Designing an antibody Fv against a Closterium TH1 domain

The chemical problem at this site was to bind a surface of mixed character. Its strands offered hydrophobic side chains to bury, interspersed with charged groups and backbone atoms that needed either water or a polar partner. The target was a TH1 domain-containing protein from an unclassified member of the Closterium peracerosum-strigosum-littorale complex. All structures here were modeled, so every effect on binding is a prediction rather than a measurement.

Target sequence: MDLGSSALSNGAGGPDTSLRTTSSSGSAGFVRVRRRAATHKVFQGDYLQLADENHAILKMLRKQGDQSVIFADTVAKVNRHNKIVPRLLVVTEKAVYVIERDTFRLKRRIPLDIIESLYLSELADNFLALMVPKEFDCLLVSTRKTEIVTVLVDATKTTGRELKVCFSNKFEYTIDPDTTRQVEFSQVPGGVSTRITNAI

Starting Fv: VH: QVQLVQSGAEVRKPGASVKVSCKASGDDYTNTAISWVRQAPGQGLEWMGSIELFIGQTAYAQKFQGRVTITADESTSTAYMELSSLRSEDTAIYYCARSYFLEPKLHSWGKGTLVTVSS VL: DIQMTQSPSTLSASIGDRVTITCRASEGISNELAWYQQKPGKAPKLLIYKASSLESGAPSRFSGSGSGTDFTLTISSLQPDDFATYYCQQHYKHPITFGGGTKLEIK

Numbering runs sequentially along each chain, without an antibody scheme. The starting heavy chain covered target K83, I84, P86, F127 and V141 and reached the loop at P189, while the light chain met target S193 and R195. Each mutant was compared with the parent, the best design up to that point.

The heavy-chain F54R mutant was expected to be a weaker binder. In the parent, this CDR-H2 phenylalanine lay against target A76, I84 and P86, whereas the mutant could not be placed reliably. A flexible, charged arginine was probably a poor substitute for a flat ring on this nonpolar patch.

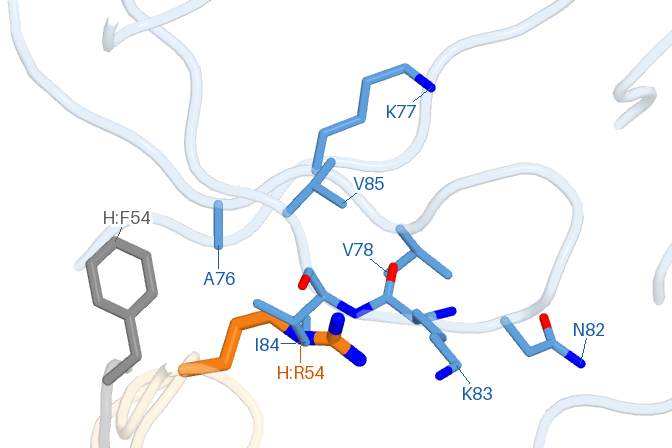
Heavy-chain F54R, overlaid on the parent's pose near target A76, K83 and I84, with the old side chain gray, the new one orange and target residues blue. These views use one predicted model apiece and draw its polar contacts as dashes; the text follows the consensus of the predictions, so the two can differ.

Heavy-chain A59S together with light-chain Y92T was strongly disfavored by the calculation. A59, in CDR-H2, had only grazed target G190, but Y92, in CDR-L3, had rested against target R195 and hydrogen-bonded to it through its own backbone. No dependable pose emerged for the mutant. Losing an aromatic face beside arginine was a plausible cause, although the substitutions were not separated.

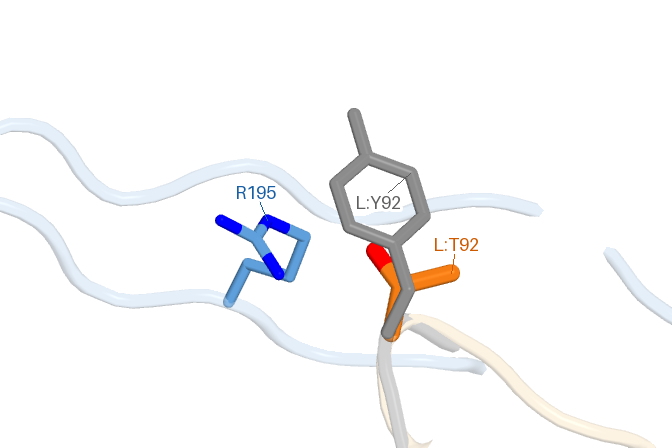
Light-chain Y92T beside target R195, overlaid on the parent's pose.

Light-chain H94N gave a mutant expected to bind more weakly. The CDR-L3 histidine had leaned on target S193, and with asparagine the binding geometry became uncertain. The shorter side chain may have had too little reach.

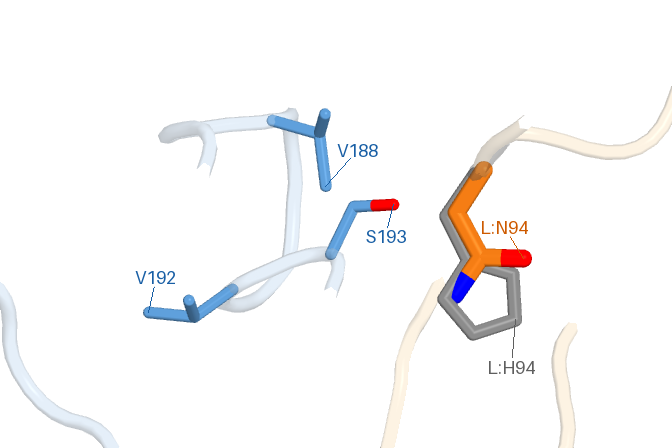
Light-chain H94N near target V188, V192 and S193.

The calculation disfavored heavy-chain Q57G. This CDR-H2 glutamine had brushed target D125, N126, F127, V192 and T194, and the glycine mutant had no well-defined pose. Even those light contacts may have mattered, or glycine may have loosened the loop.

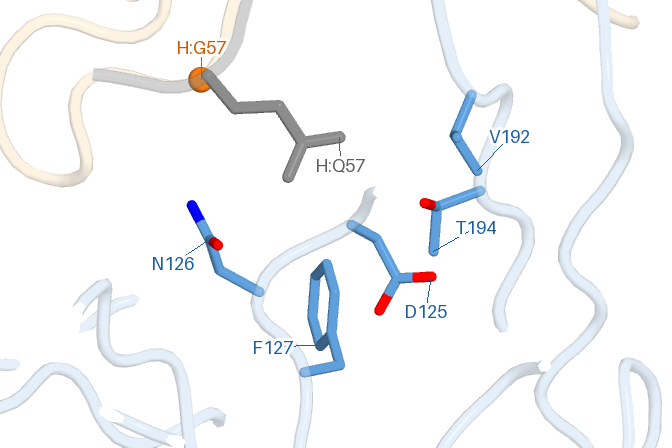
Heavy-chain Q57G, overlaid on the parent's pose among target D125, F127, V192 and T194.

With light-chain H94Y, the Fv was expected to be a stronger binder, and it became the parent. Where histidine had simply pressed against target S193, tyrosine formed a hydrogen bond to it through the binder's backbone. The Fv shifted, bringing light-chain P95 onto target V188 and taking heavy-chain L102 off target N82. Since the new bond did not use the tyrosine hydroxyl, the benefit probably came from how the loop was seated.

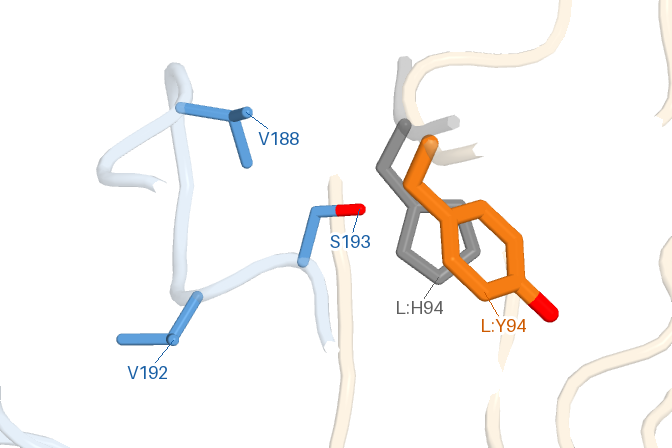
Light-chain H94Y alongside target V188, V192 and S193.

Heavy-chain N31D was expected to make a much weaker binder. In CDR-H1, asparagine had contacted target K83 and I84 and hydrogen-bonded to the I84 backbone; the mutant gave no trustworthy pose. Aspartate might seem a natural partner for lysine, but it cannot donate a side-chain hydrogen bond and is costly to desolvate, which may have counted against it in this parent.

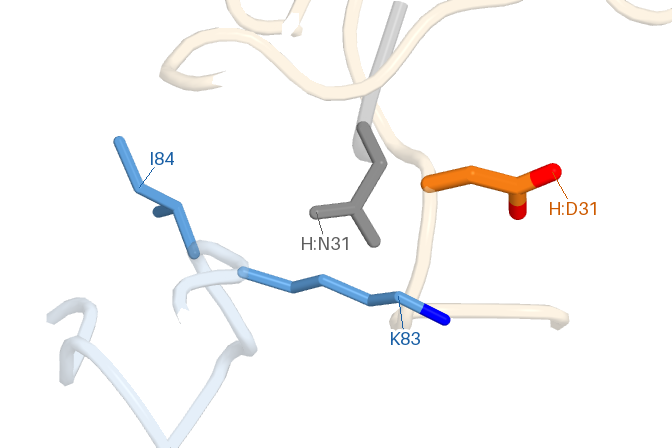
Heavy-chain N31D next to target K83 and I84.

The pairing of heavy-chain I55T and Q57E was heavily disfavored. Within CDR-H2, I55 had been touching target V141, and Q57 by now hydrogen-bonded to the backbone of target V192. The mutant's placement was unresolved. Threonine offered less hydrophobic surface, while glutamate removed an amide donor and put negative charge near target D125, so either could have been responsible.

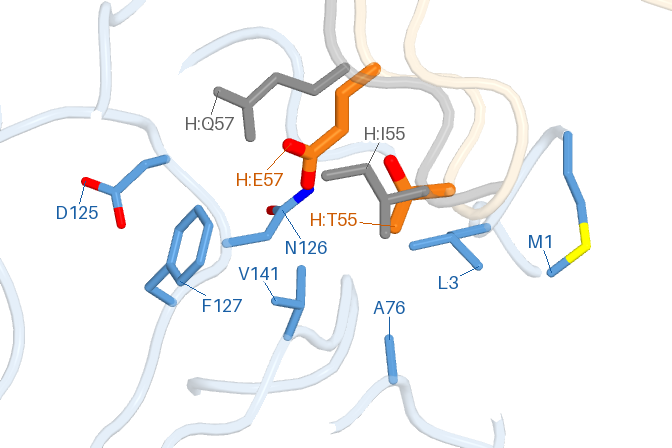
Heavy-chain I55T and Q57E, overlaid on the parent's pose near target D125, F127 and V141.

Heavy-chain T58K was favored by the calculation and was carried forward. The CDR-H2 threonine had skimmed target G190 and G191; lysine did the same and also reached toward target L8 and N10. Such slight contacts did not explain the gain.

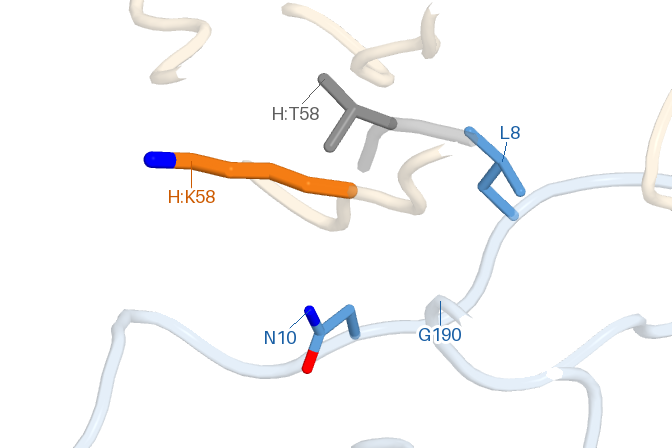
Heavy-chain T58K near target L8, N10 and G190.

On this parent, heavy-chain N31D was strongly disfavored. Aspartate lost asparagine's hydrogen bond to the target I84 backbone and made only glancing contact with K83 and I84. Heavy-chain Y100 and L102 gained contact with target K83 and I84, respectively, but heavy-chain F54 left I84 and F101 left target V78. In this setting, the new packing apparently did not make up for the lost anchor.

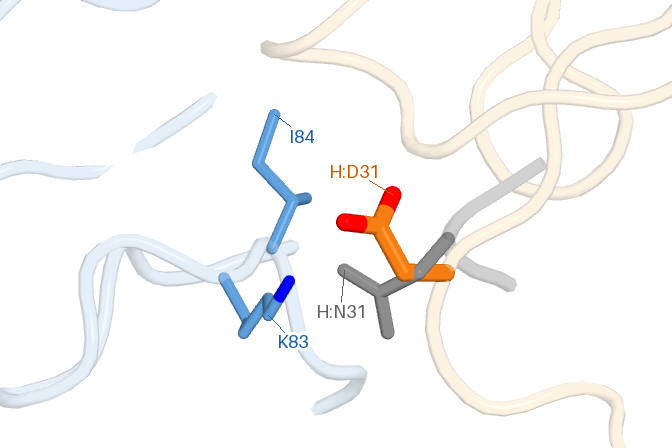
Heavy-chain N31D with target K83 and I84.

Combining heavy-chain L102A with light-chain Y94Q produced an Fv expected to be a stronger binder, which replaced the parent. In CDR-H3, leucine had lain on target I196, whereas alanine just reached target N82. Light-chain Y94 had contacted target L8 and S193; glutamine gave up that packing but still hydrogen-bonded to S193. As the pose shifted, heavy-chain I55, Q57 and Y60 settled onto target F127, V192 and P189, respectively, while heavy-chain N31 and F54 stopped packing on target I84. Smaller side chains may have allowed a better overall fit, but neither substitution could be credited alone.

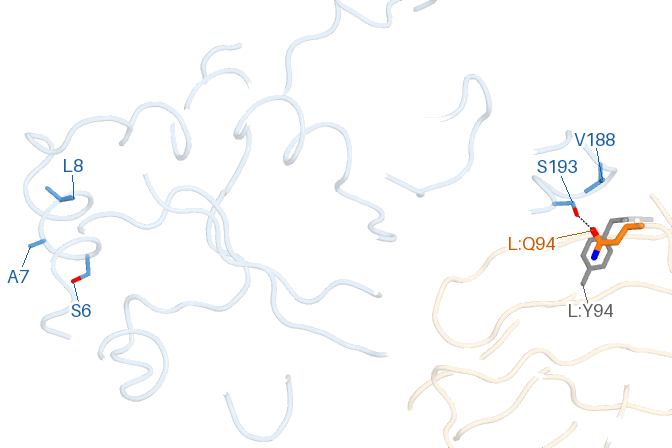
Light-chain Y94Q near target L8, V188 and S193.

A far weaker binder was expected from light-chain E32W. The CDR-L1 glutamate had sat at the edge of contact with target R195, and tryptophan left the complex without a credible pose. The substitution removed a complementary charge and added considerable bulk, both possible liabilities.

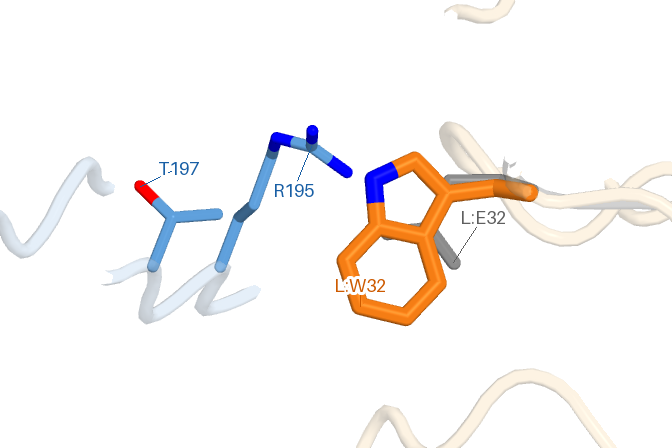
Light-chain E32W, overlaid on the parent's pose beside target R195 and T197.

The reversion heavy-chain K58T was sharply disfavored by the calculation. Lysine had lightly touched target V188 and G190 through V192, while threonine brushed only G190. In the shifted pose, heavy-chain F101 and A102 met target K83 and N82, but heavy-chain T30 lost its hydrogen bond to the target I84 backbone, and heavy-chain I55 and Q57 came off target F127 and V192. Lysine therefore seemed to influence the seating of the whole Fv.

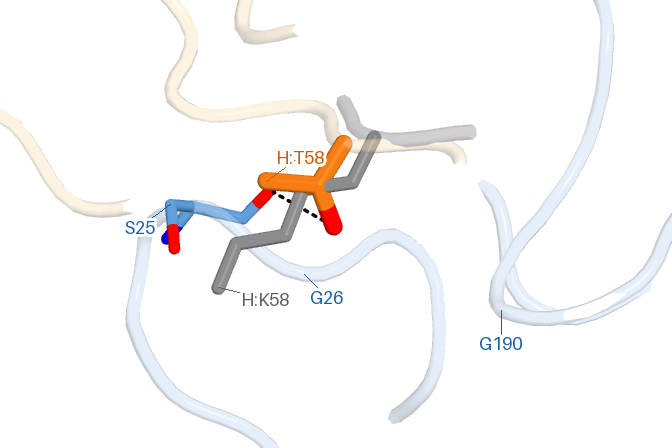
Heavy-chain K58T near target S25, G26 and G190.

Light-chain Y92F was expected to be a weaker binder. Phenylalanine kept both the packing and the backbone hydrogen bond that tyrosine had made with target R195. The contacts thus offered no explanation, although the result suggested some role for the hydroxyl.

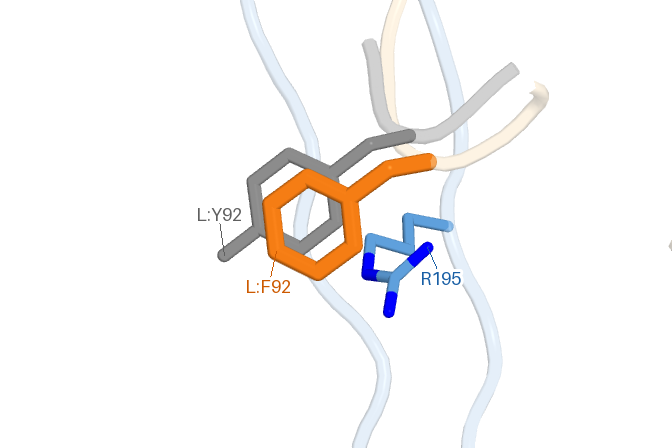
Light-chain Y92F beside target R195.

Heavy-chain N31D combined with light-chain Q94H was favored by the calculation and was kept. This time aspartate preserved asparagine's contact with target K83 and the hydrogen bond to the I84 backbone. Histidine retained glutamine's hydrogen bond to target S193 and added packing there. Heavy-chain A102 closed onto target N82, while heavy-chain Q57 and F101 lost packing on target V192 and V78. Histidine might have supplied the gain, or the altered pose might have accommodated aspartate; the pair could not be disentangled.

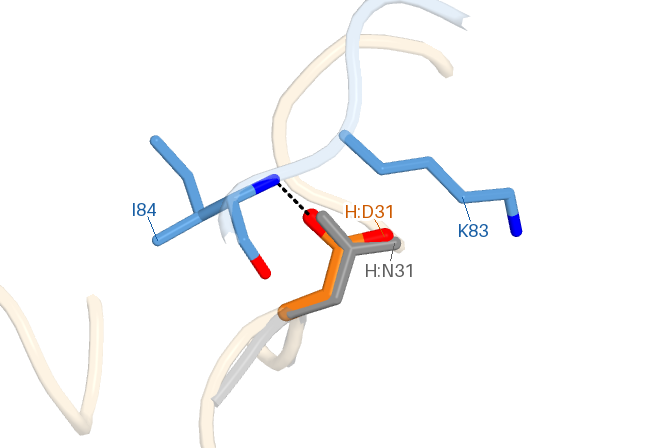
Heavy-chain N31D adjacent to target K83 and I84.

That mutant was the best design overall, with a confidently modeled interface, and was expected to be a much stronger binder than the starting Fv. It carried heavy-chain N31D, T58K and L102A, with the light chain back at its original sequence.

Final Fv: VH: QVQLVQSGAEVRKPGASVKVSCKASGDDYTDTAISWVRQAPGQGLEWMGSIELFIGQKAYAQKFQGRVTITADESTSTAYMELSSLRSEDTAIYYCARSYFAEPKLHSWGKGTLVTVSS VL: DIQMTQSPSTLSASIGDRVTITCRASEGISNELAWYQQKPGKAPKLLIYKASSLESGAPSRFSGSGSGTDFTLTISSLQPDDFATYYCQQHYKHPITFGGGTKLEIK

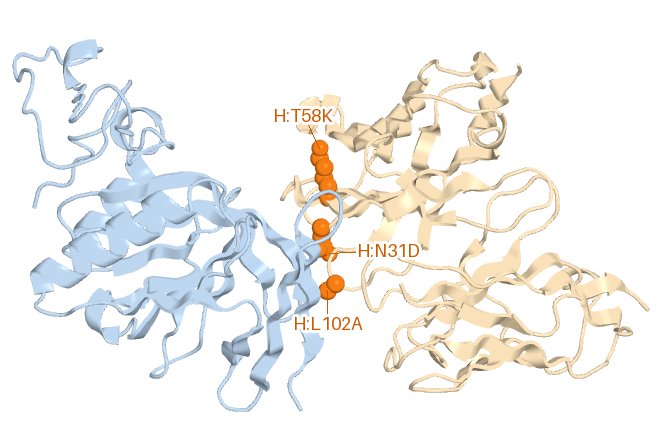
The final complex, with the target pale blue, the binder pale orange and side chains that differ from the start as orange spheres.

For this target, the predictions favored a hydrophobic center, with heavy-chain F54 on target A76 and P86, and heavy-chain I55 and F101 around target I84 and F127. Polar anchors surrounded it: heavy-chain T30 and D31 bonded to the target I84 backbone, heavy-chain Q57 to target V192 and T194, and the heavy-chain Y60 backbone to target P189. Lysine was preferred to threonine at heavy-chain 58, and alanine was accommodated at heavy-chain 102. Target R195 was best served by light-chain Y92 and by light-chain E32, which formed a salt bridge in the final model. Opposite target S193, the favored designs had histidine, tyrosine or glutamine at light-chain 94.

The predictions argued against arginine at heavy-chain 54, glycine at heavy-chain 57, tryptophan at light-chain 32, asparagine at light-chain 94 and replacing light-chain Y92. Aspartate at heavy-chain 31 called for caution: it was disfavored whenever introduced alone, and appeared in a favored design only when the bond to the target I84 backbone survived.